Q: What surface does this 68-residue minibinder cover on its target, a DUF1871 family protein from Macrococcus?

Target sequence: MNADFNIELYKLLAGWNPMNFEDVTMGDQEIYDCMDIIHQKYDRDKTVKRIQQIYQFSFDQHLASADINRILNEVDHLNQQCML

Starting binder: NNLPKRKVNPGAIPKMIAFKIELQERMKEILEEGIGSEKYKKDIRELLKKNEPSIKRLIKMVKEQAAQ

Predicted structure:
């Protein structure tokens, strides 16, 4: 909904780049799936699991929950800024 | 030719294209109206430069899937 927030969320997730693509846009499918999950406002544990499943499905890679939690903390900070 | 093993969720791609186009339209509006600092606009130009070919790739993928 908020296009300016979504620009910043995309920048955050593209900068995270957990698959280490040289062209970060090669991960865009997973980034937008992550954005959709984040917009659903599930509890943290469910959000972490759903993001983990996105990358497991696409690349057969298991991302550590700690790494996902770290990026979700950055998302929380971004949400706080946009609410003000 | 040699992306990592990647599985595609075909139901998600059209929605992702729509999101990317929506972001592109807002980013173009930001630049046309001169909104924000010079650093912010530089970041927006960098995003546009990367996202335009990404959108074209995704549209091509959808067209190829439909042709099968």
């Amino acid at each position: 909904m908020n296009a300016d927030f979504n620009i910043e969320l995309y920048k955050l997730l593209a900068g995270w780049n957990p698959m280490n693509f040289e062209d970060v846009t090669m991960g865009d499918q997973e980034i937008y799936d992550c954005m959709d999950i984040i917009h659903q406002k599930y509890d943290r544990d469910k959000t972490v699991k759903r993001i983990q499943q996105i990358y497991q499905f696409s690349f057969d890679q298991h991302l550590a929950s700690a790494d996902i939690n770290r990026i979700l903390n950055e998302v929380d900070h971004l949400n706080q800024q946009c609410m003000l | 030719n040699n992306l990592p093993k990647r599985k595609v969720n075909p139901g998600a791609i059209p929605k992702m294209i729509a999101f990317k186009i929506e972001l592109q339209e807002r980013m173009k509006e930001i630049l046309e109206e001169g909104i924000g600092s010079e650093k912010y606009k530089k970041d927006i130009r960098e995003l546009l430069k990367k996202n335009e070919p990404s959108i074209k790739r995704l549209i091509k993928m959808v067209k190829e899937q439909a042709a099968q």

A: Its two helices cover a mostly helical patch, where target Ile7, Tyr10 and Tyr32 lie among charged residues such as Asp4, Lys11 and Asp28. Its N-terminal loop reaches target Phe57 and Phe59. All structures and changes in binding here are computed, and none is confirmed by experiment.

Q: Do Ala12Thr and Arg26Tyr, in the binder's first helix, disrupt association with the target?

A: Yes, association is predicted to suffer, so the starting design stays. Binder Ala12 only grazes target Asp33, whereas Arg26 lies against target Ala3 and Ile7 and forms a salt bridge with Asp4. Tyrosine cannot supply that positive charge, a plausible cost, but the variant has no reliable modelled placement and neither swap is isolated.

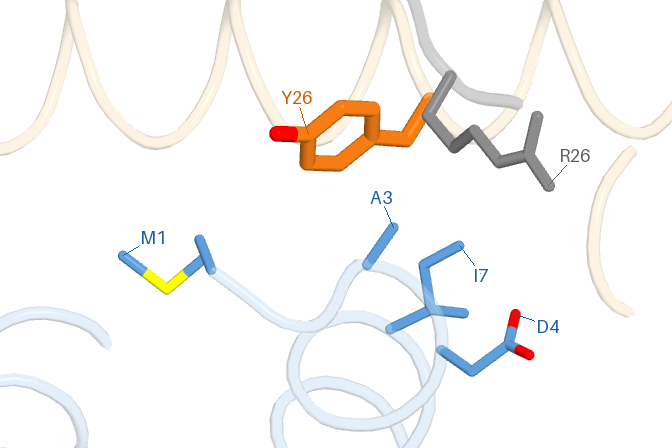
Binder Arg26Tyr near target Ala3, Asp4 and Ile7, with the old side chain gray, the new one orange and target residues blue. These views use one predicted model apiece and draw its polar contacts as dashes; some don't hold up in repeat predictions, and the text doesn't count them.

Q: Do Arg6Met in the loop and Ala12Glu undermine what the starting binder does well?

A: No, the variant is predicted to keep pace, though it is not adopted. Methionine stays against target Phe59, giving up arginine's salt bridge to Glu30 and hydrogen bond to the Met26 backbone, while a backbone bond to target Ser58 appears. Binder Glu12 sits near a like charge, target Asp33. New contacts along the loop may offset the losses.

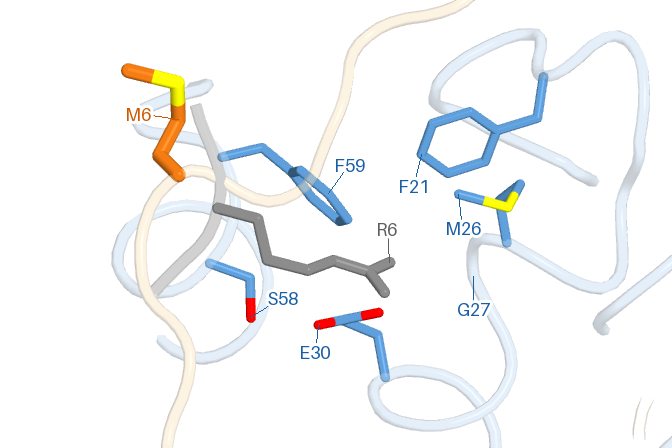
Binder Arg6Met beside target Met26, Glu30, Ser58 and Phe59.

Q: What is the verdict on Met16His and Ser54Gln, one in each binder helix?

A: Neutral in the prediction, and neither is kept. Histidine retains methionine's contacts with target Gln29 and Tyr32 and hydrogen-bonds to Asp33 and the Gln29 backbone. Both positions lose touch with target Asp28, including serine's hydrogen bond, so gains and losses may cancel.

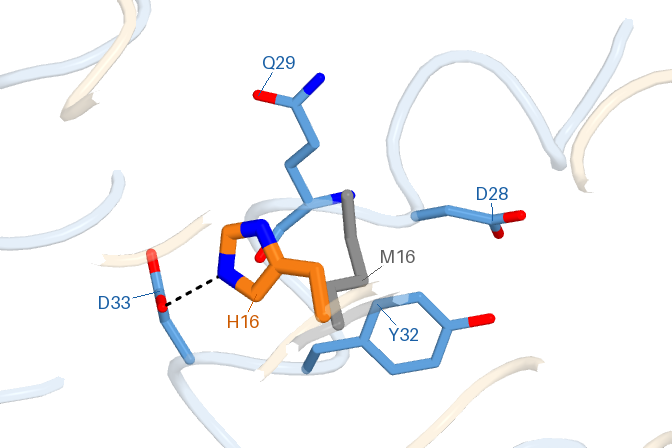
Binder Met16His among target Asp28, Gln29, Tyr32 and Asp33.

Q: Do the binder swaps Phe19Ile, Arg26Tyr and Ser54Ala help or hurt?

A: They hurt predicted binding badly and are dropped. They remove a first-helix ring resting on target Tyr32, the charge paired with target Asp4 and the hydroxyl bonded to target Asp28. Those losses may add up, but the new complex is too uncertain to describe.

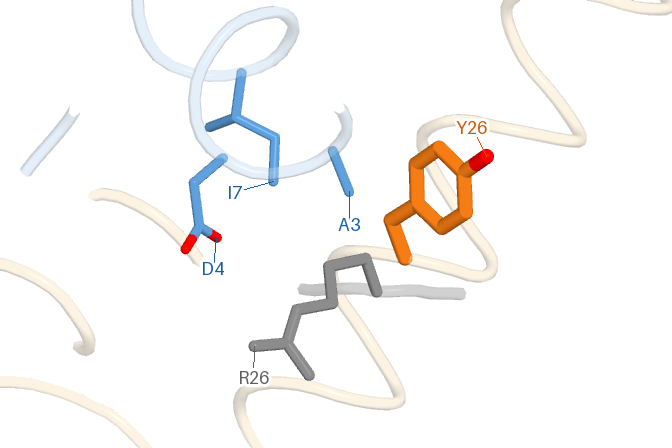
Binder Arg26Tyr with target Ala3, Asp4 and Ile7.

Q: Tighter or looser binding after Lys7Thr in the binder's loop, with Lys50Tyr and Asn51Leu in its second helix?

A: Looser, as computed, so the starting design stands. Binder Lys7 leans on target Phe57, shares a backbone hydrogen bond with Ser58 and pairs with Asp60. Binder Lys50 only brushes target Thr25, and binder Asn51 has no consistent partner. Short, neutral threonine would forfeit the salt bridge, though without a dependable model the cause stays open.

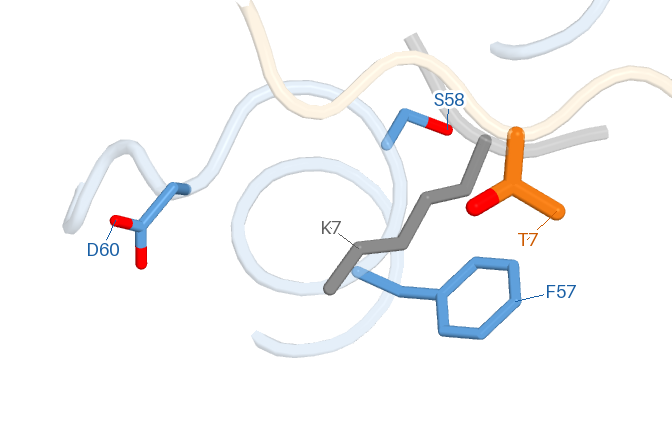
Binder Lys7Thr beside target Phe57, Ser58 and Asp60.

Q: Do Leu3Val and Lys5Ala, near the binder's N-terminus, disrupt association?

A: No, predicted association is essentially unaffected, and the swaps are set aside. Position 3 makes no lasting contact with either side chain, and alanine gives up only lysine's faint touch on target Ser58 and Phe59.

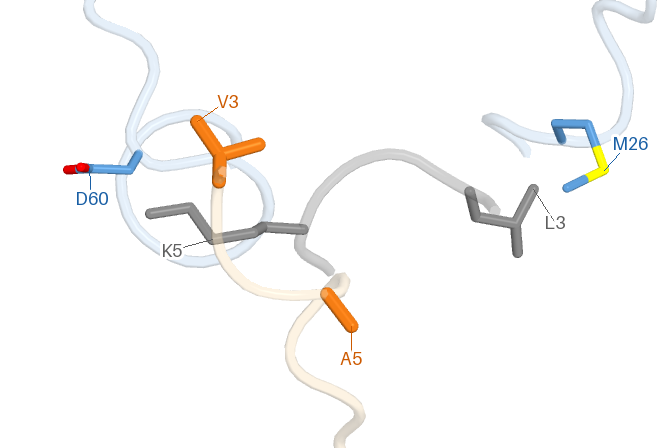
Binder Lys5Ala and Leu3Val with target Met26 and Asp60.

Q: Do Lys20Phe and Lys50Leu, one in each helix, undermine what the binder already does well?

A: No, they are predicted to build on it, making this the best design so far. Binder position 20 trades a salt bridge with target Asp28 for a ring nestled against Tyr10, Asp28 and Tyr32. Binder Leu50 settles onto target Val24 and Thr25, where lysine hardly made contact. Burying more nonpolar surface is a likely reason, though the credit cannot be divided.

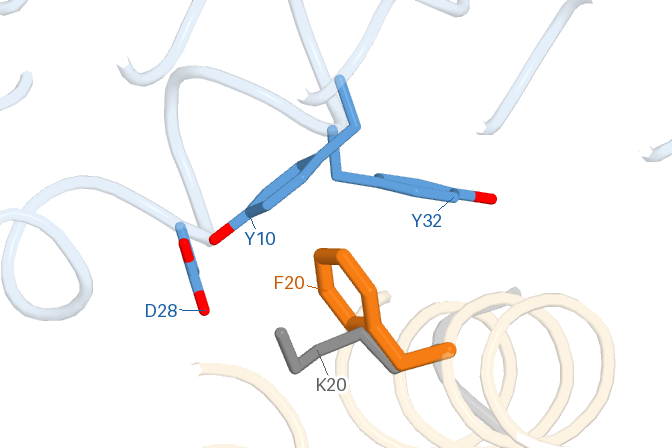
Binder Lys20Phe among target Tyr10, Asp28 and Tyr32.

Q: And the verdict on adding Pro4Glu and Lys5Ala to that binder's loop?

A: Neutral by prediction, so neither carries forward. Binder Pro4 rests against target Met19, Phe59 and Gln61, while neither new residue holds a steady contact. The backbone bond from binder Lys7 to target Ser58 also goes, suggesting that these contacts are dispensable.

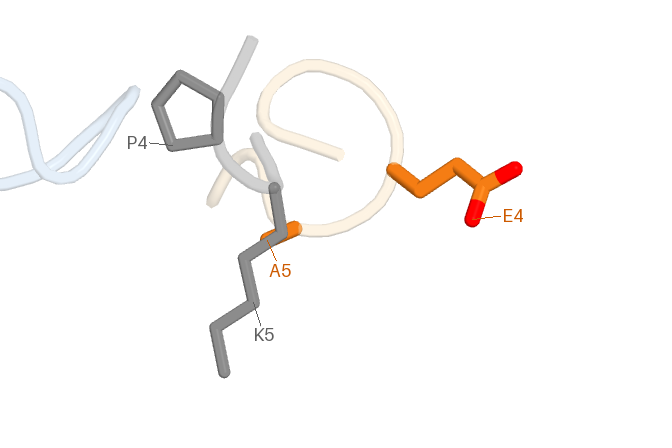
Binder Pro4Glu and Lys5Ala, with the old binder laid onto the new pose and no target residue near enough to draw.

Q: Do Leu47Gln, Leu50Phe and Arg57Trp, along the binder's second helix, help or hurt?

A: They hurt severely in the prediction and are discarded. Beforehand, binder Leu47 covers target Tyr10 and Lys11, binder Leu50 covers target Val24 and Thr25, and binder Arg57 hydrogen-bonds to that threonine. A polar amide and two bulky rings may fit this face poorly, but no trustworthy arrangement emerges to show how.

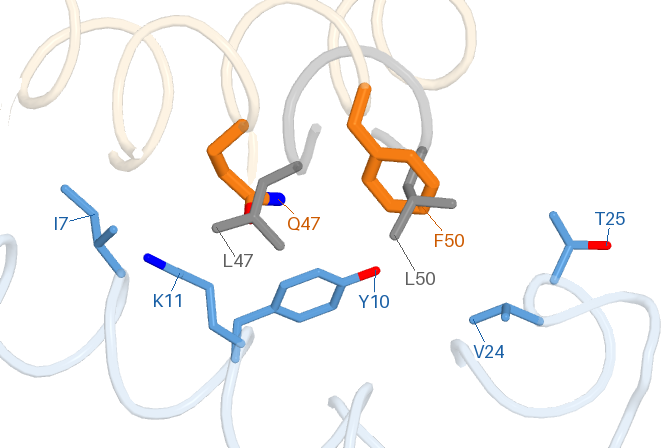
Binder Leu47Gln and Leu50Phe near target Tyr10, Lys11, Val24 and Thr25.

Q: Is the binder tighter or looser after Pro4Ile and Leu50Ile?

A: Neither, really, as modelled, and the best design so far stays. Binder Ile4 only skims target Ser58 and Phe59, while Ile50 keeps target Thr25 but loses Val24. A similar aliphatic side chain seems tolerable at position 50.

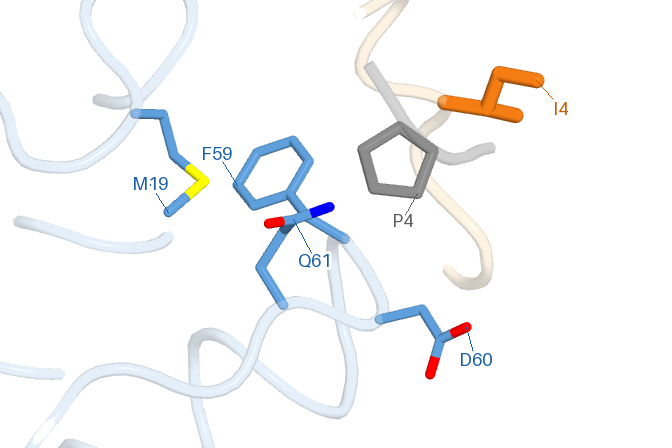
Binder Pro4Ile near target Met19, Phe59 and Gln61.

Q: Do Arg6Pro in the binder's loop and Leu58Val in its second helix disrupt association?

A: Yes, the predicted disruption is large, and both are rejected. Proline loses arginine's contacts with target Met26, Glu30 and Phe59, and neighbouring binder Lys7 loses its backbone bond to target Ser58. Binder Leu58 has only a glancing contact with target Gln29 to lose. Since the earlier Arg6Met variant holds up without the salt bridge, lost packing or proline's constrained backbone may matter more than charge.

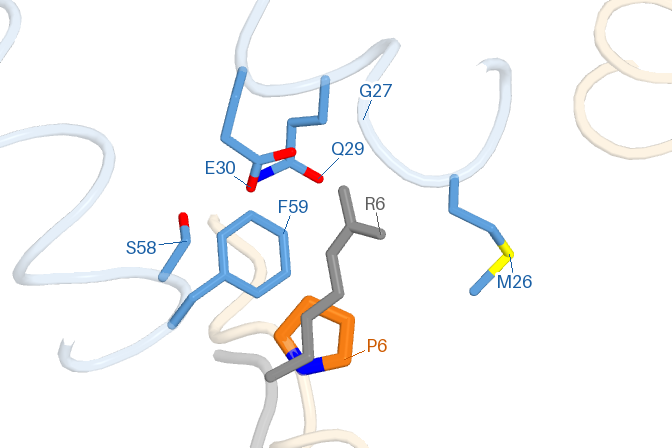
Binder Arg6Pro beside target Met26, Glu30, Ser58 and Phe59.

Q: Do Gly34Lys, between the binder's helices, and Pro53Lys, in the second, undermine the best design so far?

A: No, they improve on it in the prediction, and both are kept. Binder Lys53 forms a salt bridge with target Asp23 and lies along Thr25, where proline has no stable contact. Removing proline may also steady the helix. Binder position 34 has no regular partner before or after, though an indirect contribution remains possible.

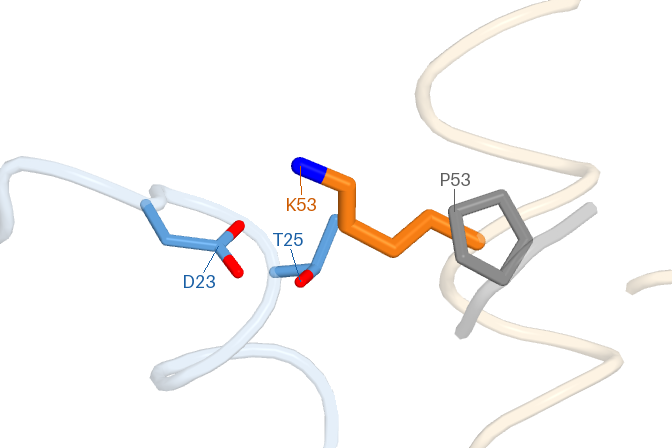
Binder Pro53Lys beside target Asp23 and Thr25.

Q: What is the verdict on binder Arg26Met and Met27Ile, together with the reversal Lys53Pro?

A: Strongly detrimental, as computed, so none is retained. The swaps remove the charges paired with target Asp4 and Asp23 and reshape two first-helix side chains touching target Ile7. Losing both salt bridges could explain it, but the variant cannot be placed with confidence.

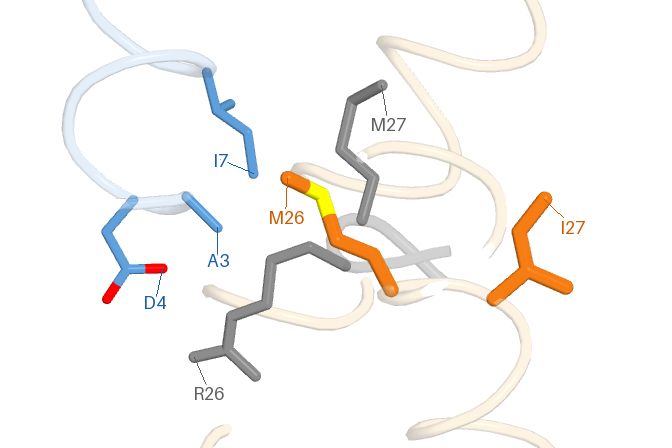
Binder Arg26Met and Met27Ile near target Ala3, Asp4 and Ile7.

Q: Do Val8Ile, in the binder's loop, and Lys53Met help or hurt?

A: Neither, by prediction, and they are not taken up. Isoleucine touches target Gln29 as valine does. Methionine loses the salt bridge and scarcely reaches target Asp23 and Thr25, which suggests that this bridge alone does not explain the earlier gain.

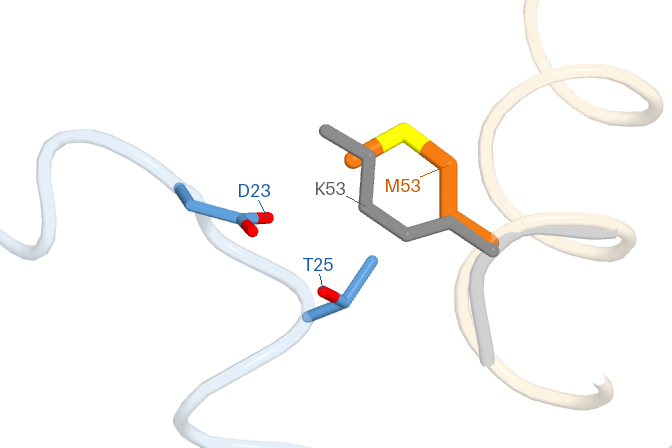
Binder Lys53Met beside target Asp23 and Thr25.

Q: Tighter or looser after Val8Gly, with Glu33Lys and Lys41Arg in the binder's first and second helices?

A: Tighter, the prediction says, and all three carry forward. Glycine gives up valine's contact with target Gln29, and the other two positions make no persistent contact before or after. The contacts do not explain this gain.

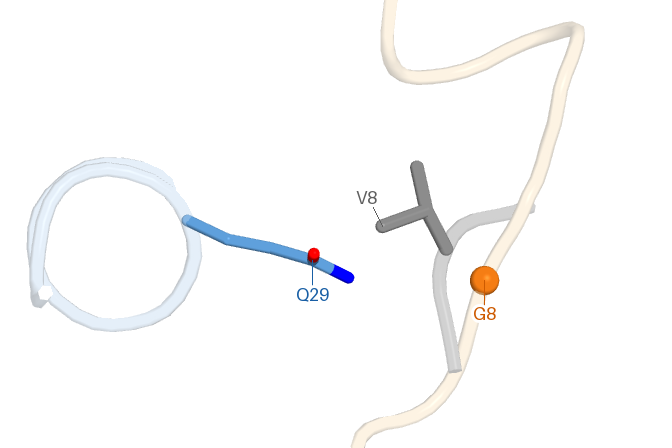
Binder Val8Gly near target Gln29.

Q: Do Lys15Thr and Met16Phe, in the binder's first helix, disrupt association?

A: Yes, association is expected to weaken, so both are left out. Position 15 just brushes target Tyr32 either way. Phenylalanine keeps target Gln29 and Tyr32 but loses Asp28. The earlier histidine variant loses that contact too and holds level, so the larger nonpolar ring may fit poorly, or threonine may weaken the helix.

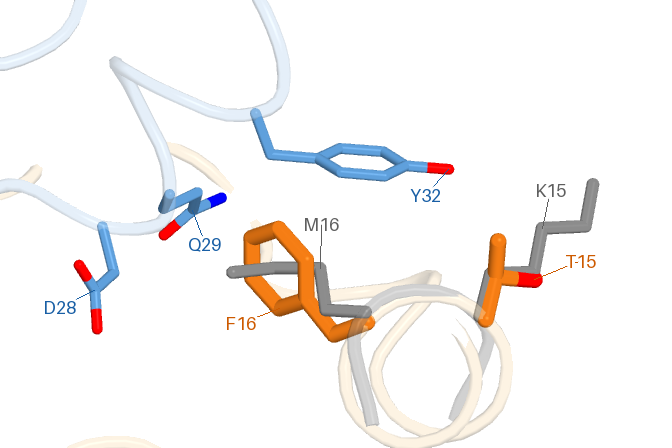
Binder Met16Phe and Lys15Thr with target Asp28, Gln29 and Tyr32.

Q: Which design comes out best overall?

A: The one carrying Val8Gly, Lys20Phe, Glu33Lys, Gly34Lys, Lys41Arg, Lys50Leu and Pro53Lys. It is predicted to bind far better than the start, with a confidently modelled interface.

Its sequence: NNLPKRKGNPGAIPKMIAFFIELQERMKEILEKKIGSEKYRKDIRELLKLNEKSIKRLIKMVKEQAAQ

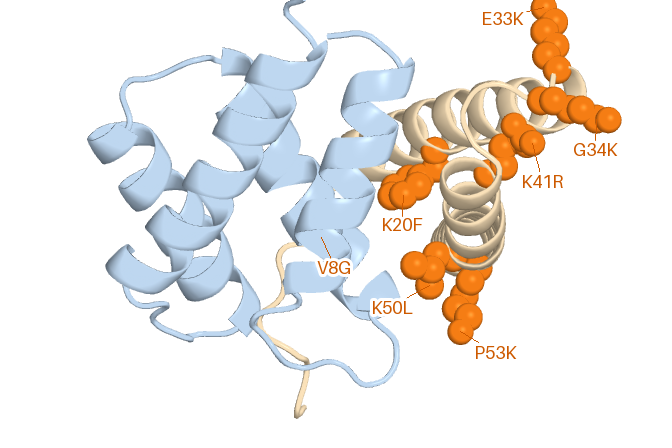
The whole final complex, with the target pale blue, the binder pale orange and side chains that differ from the start as orange spheres.

Q: So what does this target want from a binder?

A: The predictions favor a nonpolar centre. On the binder's first helix, flexible Met16 and aromatic Phe19 meet target Tyr32, while binder Phe20 meets target Tyr10 and Asp28. Binder Leu23 and Met27 cover target Ile7. On the second helix, aliphatic Leu47 lies against target Lys11, and binder Leu50 against target Val24 and Thr25.

Around that centre they favor complementary polar groups: binder Arg26 for target Asp4, binder Asp43 for target Lys11, binder Ser54 for target Asp28, and binder Lys53 and Arg57 for target Asp23. In the loop, binder Arg6 reaches target Glu30 and Phe59. Methionine appears tolerated at binder positions 6 and 53, so a long side chain may suffice there, and positions 3 to 5 look forgiving.

They argue against proline at binder positions 6 and 53, against removing Arg26 or Lys7, and against large aromatic rings at 16, 50 and 57. Each of those warnings comes from swaps made in combination, so each remains an inference.